# Substitutions in a minibinder against ribosomal protein L11 methyltransferase

The target was ribosomal protein L11 methyltransferase from Actinomycetes.

Target sequence: MPTTLLPVPLAPEISLYLQSSRVGLFDLTGGEFRSDEPPPFWAFVWAGGQALARYVLDHPETVAGKRVHDLATGSGVAAIAAAMAGAAHVAATDLDPAATEAARRNAAANQVTVSDAPERPEVILAGDVFYSPTVAPEMTRILREARRNSVEVLVGDPGRGYFPERLFTALTKYVVPVPAALEEAETLTTTVWRMR

Starting minibinder: MARKKVDFTNMSIDELIEYLRKNGKQSDKEARRRMVDYFDQKYSKPDTPPEDKKLYYEAIALSGAGASKDKVIEFLEKLK

Co-folded model of the target and the binder:
């Protein structure tokens, strides 16, 4: 599927190679994926990632001078925000190698560099990572281990029912545009959380 | 009068479609969560056939985007 370089609605300082606004999630789900691999989630900018990017750009002290790891980076939007905000090092990782490559390409489009290799991160950013009953407990385990090593953890999450709220403190809410729902512009109220 | 509490936990696909048609909001988070739970239970295993795995990922994507109830109904109707 072709992508177009478009500004991120909540963080227009950042542009990403995204599926056009005419290609909604229904088109993604009604189309053919040629493998049992995940759909190209990296070609969309999800609400949690947008909220994290906005938060980091508005509060650059969150990452300035620090080593940052954007976990399950998708499009790279949060990683790019961290680099723009003055992080000393930014790694963007995803289980899908296509997402890692997309994040690097998107970073270059914004004149920043992201790595695919974390280097003793001090801050983890994780957008939209609590999306299923199978994934949520595993993500929780990973992030709690990071906290045991004194790594700061920030999550952007729109509240899909799998987010373990009791482990986090709310920082800021955003009303995030999610134009993939082609019928009308729709928003998701999305919270940026800090793990306790 | 308070509405009857809906129990989504074991709702079948047909029951979920009926709920969305009669009672669901355009952005019904509980219905979308039930949809993901259903597909996660059935199709999240490593040896799930590729055709079924596509349905699981599609359900995740629809829920992740906050898809309208009409989009969710349209997807679920394919299973019938």
């Amino acid at each position: 599927m072709p992508t177009t370089l478009l500004p991120v609605p909540l963080a227009p300082e950042i542009s990403l190679y995204l599926q056009s606004s005419r290609v909604g999630l229904f088109d993604l789900t009604g189309g053919e994926f040629r493998s049992d691999e995940p759909p190209p989630f990296w070609a969309f900018v999800w609400a949690g990632g947008q909220a994290l990017a906005r938060y980091v750009l508005d509060h650059p002290e969150t990452v300035a001078g620090k080593r940052v790891h954007d976990l399950a980076t998708g499009s790279g939007v949060a990683a790019i925000a961290a680099a723009m905000a003055g992080a000393a090092h930014v790694a963007a990782t995803d289980l899908d190698p296509a997402a890692t490559e997309a994040a690097r390409r998107n970073a270059a489009a914004n004149q920043v560099t992201v790595s695919d290799a974390p280097e003793r991160p001090e801050v983890i950013l994780a957008g939209d990572v609590f999306y299923s009953p199978t994934v949520a407990p595993e993500m929780t385990r990973i992030l709690r281990e990071a906290r045991r090593n004194s790594v700061e953890v920030l999550v952007g999450d729109p509240g899909r029912g799998y987010f373990p709220e009791r482990l986090f403190t709310a920082l800021t809410k955003y009303v995030v545009p999610v134009p993939a729902a082609l019928e009308e512009a729709e928003t998701l109220t999305t919270t940026v959380w800090r793990m306790r | 009068m308070a509405r009857k509490k809906v129990d989504f936990t074991n709702m079948s696909i047909d029951e979920l479609i009926e709920y969305l048609r009669k009672n669901g909001k355009q952005s019904d988070k509980e219905a979308r969560r039930r949809m993901v739970d259903y597909f996660d239970q059935k199709y999240s295993k490593p040896d799930t056939p590729p055709e079924d795995k596509k349905l699981y990922y599609e359900a995740i994507a629809l829920s992740g985007a906050g898809a309208s109830k009409d989009k969710v109904i349209e997807f679920l109707e394919k299973l019938k």

All structures and effects on binding were predicted by computer, and none was measured.

## K54Q and G66N

The first variant paired K54Q with G66N and was predicted to diminish binding sharply. In the starting design, which remained the parent, Lys54 on helix 3 lay against target Phe33 and hydrogen-bonded to its backbone, while the binder's loop residue Gly66 grazed target Glu186. The variant could not be placed reliably. A shorter glutamine may have missed that backbone, or the loop may have needed glycine's flexibility.

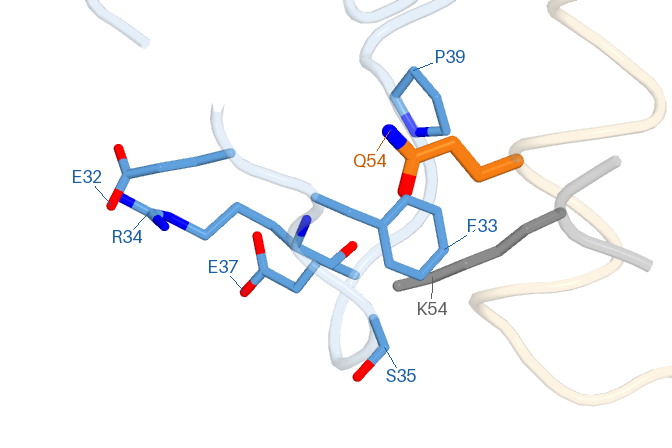
K54Q near target Phe33 and Arg34, with the old side chain gray, the new one orange and target residues blue. The close-ups each come from a single predicted structure, whose polar contacts are dashed; only those that persist from model to model count as bonds in the text.

## D40T and S44R

Predicted binding fell steeply with D40T and S44R. On the parent's helix 2, Asp40 rested against target Pro133 and Thr134 and hydrogen-bonded to the latter's backbone and side chain. Binder Ser44 also bonded to that threonine. No dependable pose emerged, but shortening one partner and greatly enlarging the other plausibly disrupted this polar cluster.

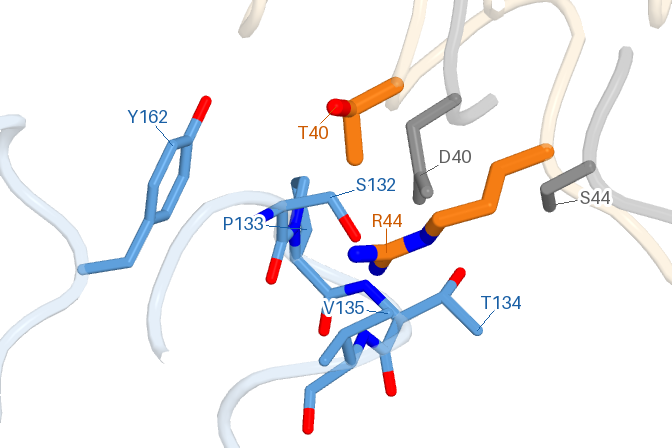
D40T and S44R laid onto the parent's pose, near target Pro133 and Thr134.

## D40V and A61L

Together, D40V and A61L were predicted to diminish binding greatly, and the complex became uncertain. Valine cannot supply the side-chain hydrogen bonds that binder Asp40 made to target Thr134. Binder Ala61, on helix 3, sat against target Phe41, where leucine may have been too bulky. Either substitution could have been responsible.

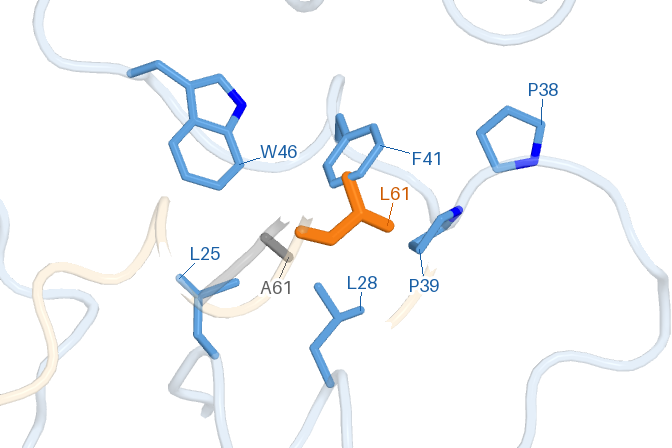
A61L laid onto the parent's pose, among target Leu25, Phe41 and Trp46.

## Y57F and A65G

The variant carrying Y57F and A65G showed much weaker predicted binding and no trustworthy pose. On the parent's helix 3, Tyr57 lay against target Pro38 and Pro39, and Ala65 met target Trp46. Phenylalanine kept the ring but dropped the hydroxyl, while glycine removed a contacting methyl group and may have loosened the helix.

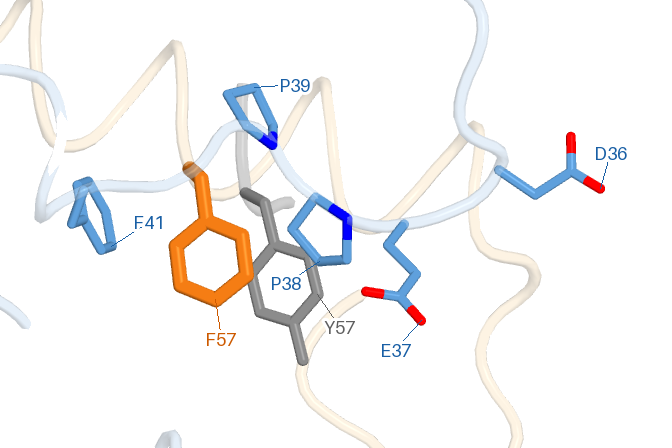
Y57F beside target Pro38, Pro39 and Phe41.

## A65L and E74D

A65L with E74D left predicted binding about the same. Where binder Ala65 had touched target Trp46, leucine also reached Leu25 and Phe44. Position 74, on binder helix 4, had no lasting target contact with either acid. Binder Asp40 gained a hydrogen bond to target Ser132, and binder Tyr57 met target Phe41. The added contacts brought no evident benefit, and the parent was retained.

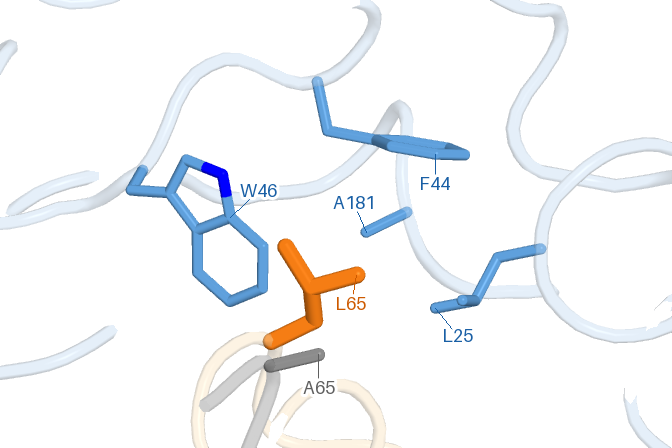
A65L among target Leu25, Phe44 and Trp46.

## Y57I and G66W

A large loss of binding was predicted for Y57I with G66W, whose placement on the target was unresolved. Isoleucine removed the binder ring that had covered target Pro38 and Pro39, and prolines pair well with aromatic faces. Tryptophan may also have crowded the binder loop near target Glu186.

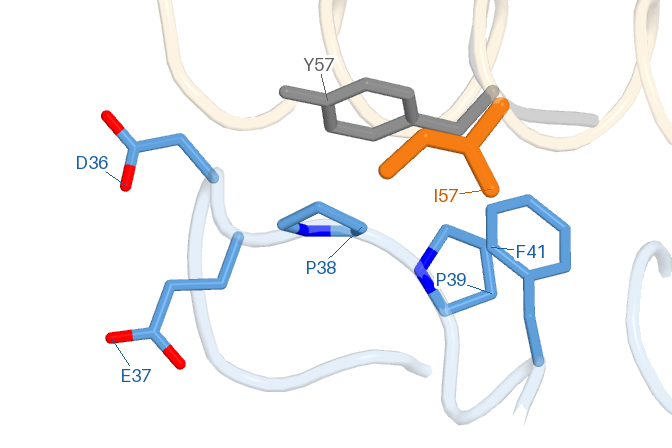
Y57I laid onto the parent's pose, beside target Pro38 and Pro39.

## A61V and E74F

Combining A61V and E74F severely diminished predicted binding and gave no credible complex. Since binder Glu74 had no persistent target contact, the likelier cause was at binder Ala61, where a branched side chain might again have crowded target Phe41. An effect of the new phenylalanine could not be excluded.

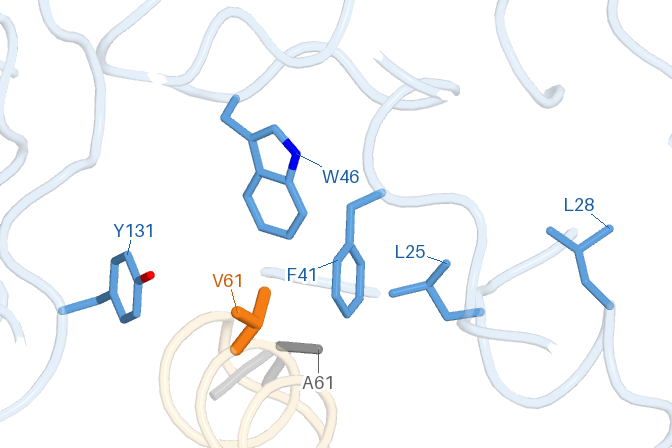
A61V near target Phe41, Trp46 and Tyr131.

## R33M and G64N

R33M and G64N were predicted to boost binding greatly, and this variant became the parent. On binder helix 2, Met33 preserved arginine's packing against target Gly161 and Tyr162, along with its main-chain hydrogen bond to Tyr162. Binder Gly64 had bonded to target Arg160 through its backbone. Asparagine bonded through its side chain instead and also leaned on target Trp46.

Elsewhere, binder Tyr57 gained target Phe41, while binder Lys54 and Ala65 lost their packing against target Phe33 and Trp46, respectively. The contacts suggested a benefit from Asn64, but removing a positive charge near target Arg160 could also have helped, and neither substitution was tried alone.

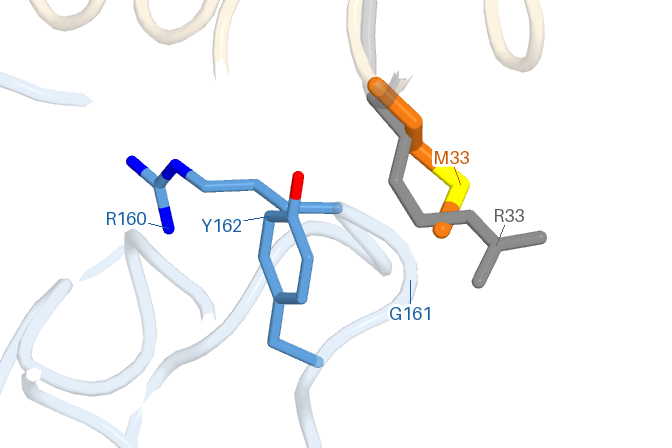
R33M alongside target Arg160, Gly161 and Tyr162.

## E58L and I60V

Little changed in predicted binding with E58L and I60V, so neither was kept. On binder helix 3, Glu58 had only brushed target Leu25, Phe26 and Thr29, whereas leucine settled against Leu25, Thr29 and Phe33. Binder Val60 maintained isoleucine's contact with target Tyr131, suggesting that a smaller aliphatic group could serve there.

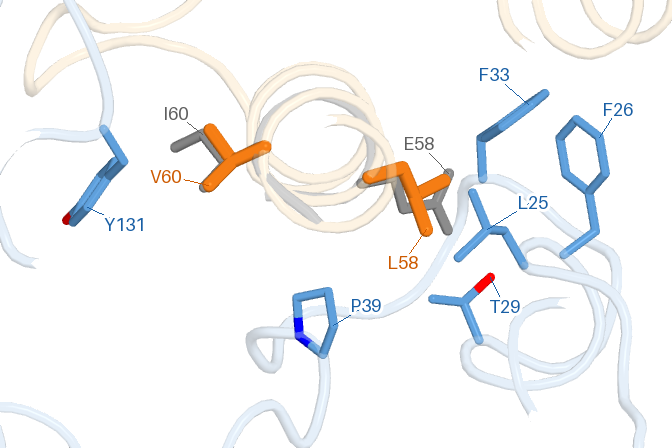
E58L and I60V with target Leu25, Thr29, Phe33 and Tyr131.

## D37E and N64P

The pair D37E and N64P was predicted to diminish binding. Binder Asp37 had hydrogen-bonded to target Tyr162, but the longer glutamate lay against target Pro133 instead. Binder Pro64 touched target Pro158, Arg160 and Leu188, giving up asparagine's hydrogen bond and its contact with Trp46.

The binder also shifted. Its Ala61 reached target Trp46, its Ser63 bonded to target Arg160, and its Ala65 formed a backbone hydrogen bond with target Gly159. In exchange, binder Lys29 and Ser44 lost hydrogen bonds to target Gly159 and Thr134, and binder Tyr57 left target Pro38. The new arrangement apparently did not repay these losses.

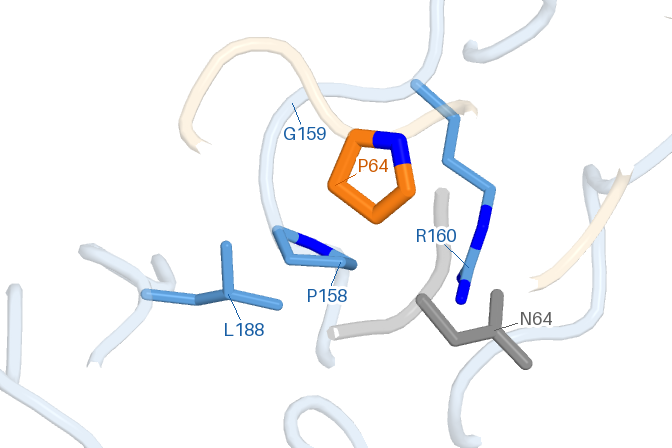
N64P near target Pro158, Arg160 and Leu188, with the parent laid onto the new pose.

## S44V and F75V

With S44V and F75V, predicted binding dropped far below the parent's, and no reliable pose was found. Valine lacked the hydroxyl through which binder Ser44 bonded to target Thr134. On helix 4, binder Phe75 had rested against target Phe26, which a short valine may have failed to reach.

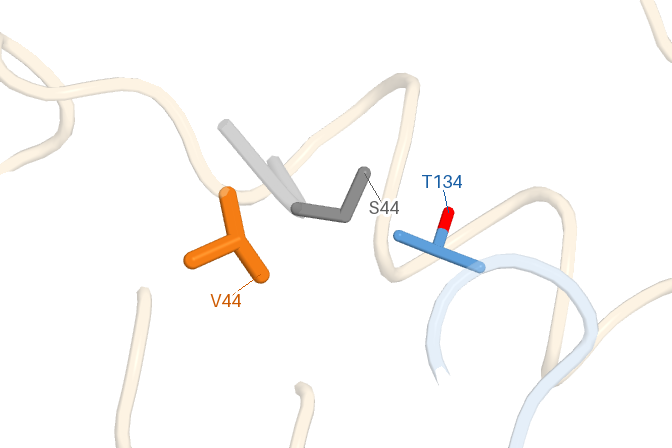
S44V laid onto the parent's pose, next to target Thr134.

## D52L and F75R

D52L together with F75R boosted predicted binding, and both were carried into the new parent. Binder Arg75 kept phenylalanine's contact with target Phe26 and added packing and a salt bridge with target Asp27. Its long carbon chain and charged tip seemed well suited to these aromatic and acidic neighbors. Binder Lys29 also gained packing against target Gly159. Binder position 52 had no sustained target contact before or after, making F75R the likelier contributor, though it was not isolated.

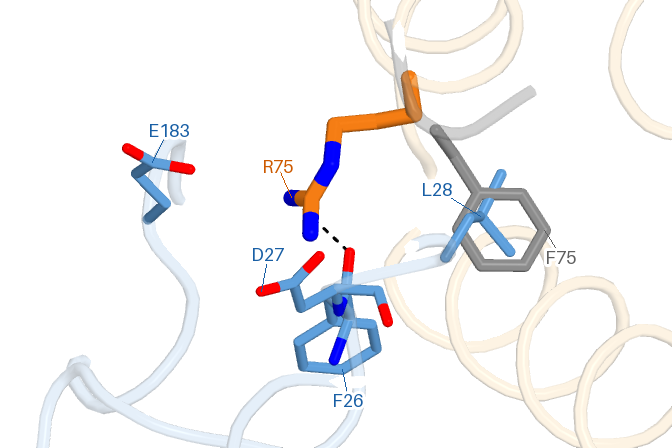
F75R beside target Phe26 and Asp27.

## Y56N and I60Y

Introducing Y56N and I60Y was predicted to diminish binding heavily. Binder Tyr56 had both touched and hydrogen-bonded to target Ser132, whereas the shorter asparagine held no stable contact. At binder position 60, tyrosine kept target Tyr131 and reached Ser132 but lost Phe41. Binder Asn64 gained packing against target Arg160, and binder Lys29 lost its packing against target Gly159. A tyrosine one helical turn along was apparently no replacement for the original pair.

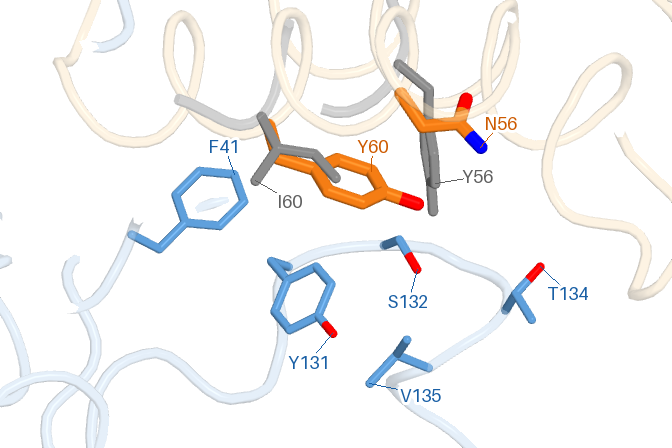
I60Y and Y56N near target Phe41, Tyr131 and Ser132.

## D40L and A65G

Binding was computed to be far weaker with D40L and A65G, and the pose was indeterminate. Leucine could not reproduce the hydrogen bonds from binder Asp40 to target Thr134. Glycine removed the methyl group of binder Ala65, which in this parent touched target Leu182. Every variant that replaced Asp40 or introduced Gly65 had fared badly, though always with a second substitution.

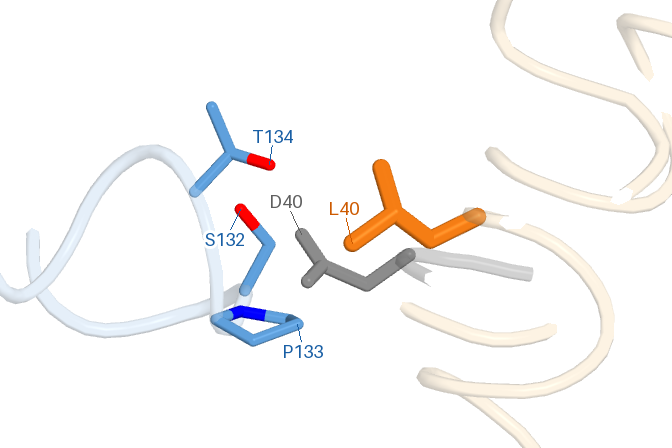
D40L beside target Ser132, Pro133 and Thr134.

## D37I and R75E

D37I and R75E strongly diminished predicted binding. Binder Ile37 still touched target Tyr162 but lost aspartate's hydrogen bond. Binder Glu75 stayed against target Phe26 but lost the packing and salt bridge with Asp27, which its negative charge probably repelled. Packing survived at both sites, so the lost polar pairings offered the simplest explanation.

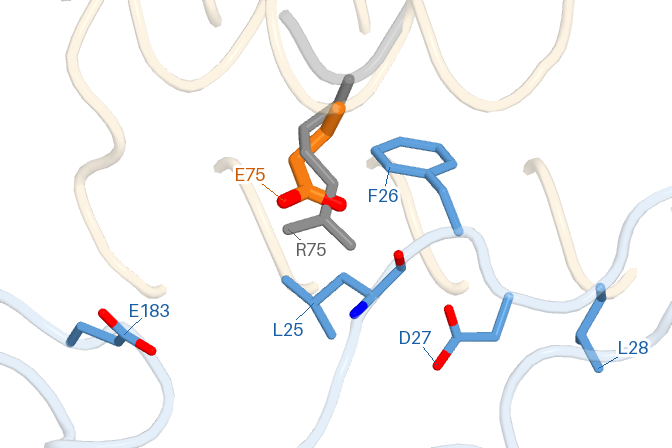
R75E near target Phe26, Asp27 and Glu183.

## R32K and A65L

The variant with R32K and A65L was predicted to bind less well than the parent. Binder position 32 only skimmed target Leu188 with either side chain. Binder Leu65 kept alanine's contact with target Leu182 and added Trp46 and Pro179, while binder Lys71 also reached Leu182. These gains did not explain the decline. A65L had been tolerated alongside E74D, so the changed parent or R32K may have made the difference.

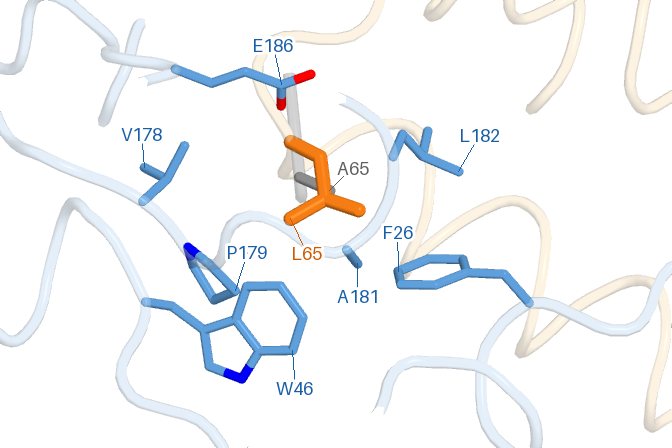
A65L among target Trp46, Pro179 and Leu182.

## E58N and L79F

Predicted binding was essentially unchanged by E58N and L79F, and the parent stayed in place. Binder position 58 exchanged a glancing contact with target Thr29 for packing against Leu28. Binder Phe79 grazed target Leu28 and Thr29, where leucine had made no regular contact. Binder Lys29 and Asn64 also gained contacts with target Arg160, without apparent benefit.

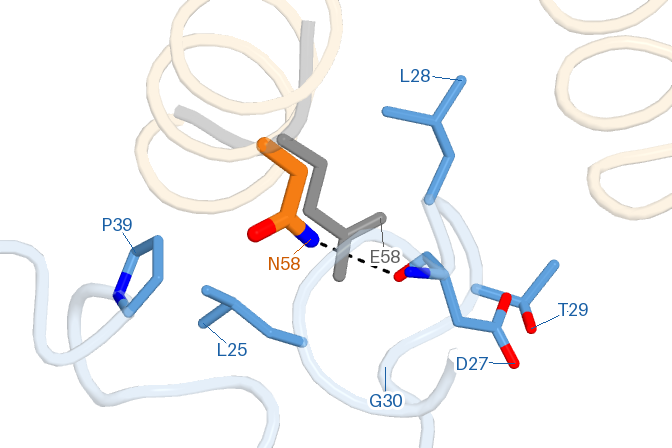
E58N near target Leu28 and Thr29.

## The design with R33M, D52L, G64N and F75R

The best design overall carried these four substitutions. It was predicted to bind far better than the starting minibinder, with a confidently modelled interface.

Final sequence: MARKKVDFTNMSIDELIEYLRKNGKQSDKEARMRMVDYFDQKYSKPDTPPELKKLYYEAIALSNAGASKDKVIERLEKLK

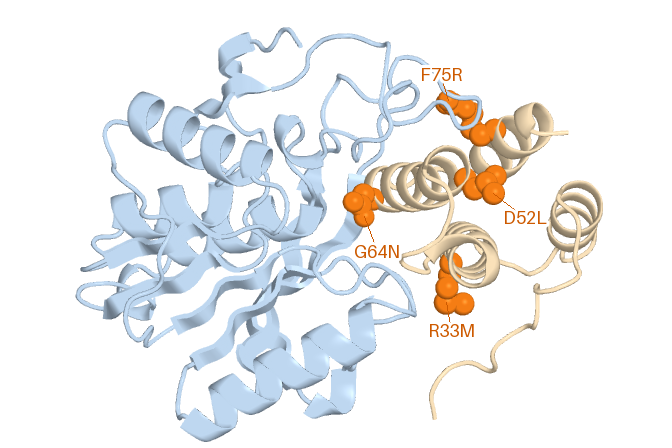
The whole final complex, with the target pale blue, the binder pale orange and the side chains from R33M, D52L, G64N and F75R as orange spheres.

Because substitutions came in pairs, the preferences at single positions remained inferences. On binder helix 2, the predictions favored short hydrogen-bonding side chains: Asp40 and Ser44 for target Thr134, and Asp37 for target Tyr162. The largest predicted gain paired a flexible, uncharged binder Met33, against target Gly161 and Tyr162, with the amide of binder Asn64, beside target Arg160 and Trp46.

On binder helix 3, they favored aromatic Tyr57 over target Pro38 and Pro39, Tyr56 reaching target Ser132, and a long Lys54 reaching the backbone of target Phe33. An aliphatic residue at binder position 60 suited target Tyr131, and a small Ala61 suited target Phe41. On helix 4, they favored positive charge, with binder Arg75 pairing with target Asp27. Binder Lys71, never varied, paired with target Glu184.

The predictions disfavored variants that removed these polar partners, put an acid at binder position 75, enlarged Ala61 or Gly66, replaced either tyrosine, or introduced Pro64 or Gly65. Extra packing at binder positions 58 and 65 brought no predicted gain, whereas both improvements included a new side-chain hydrogen bond or salt bridge to a charged target residue.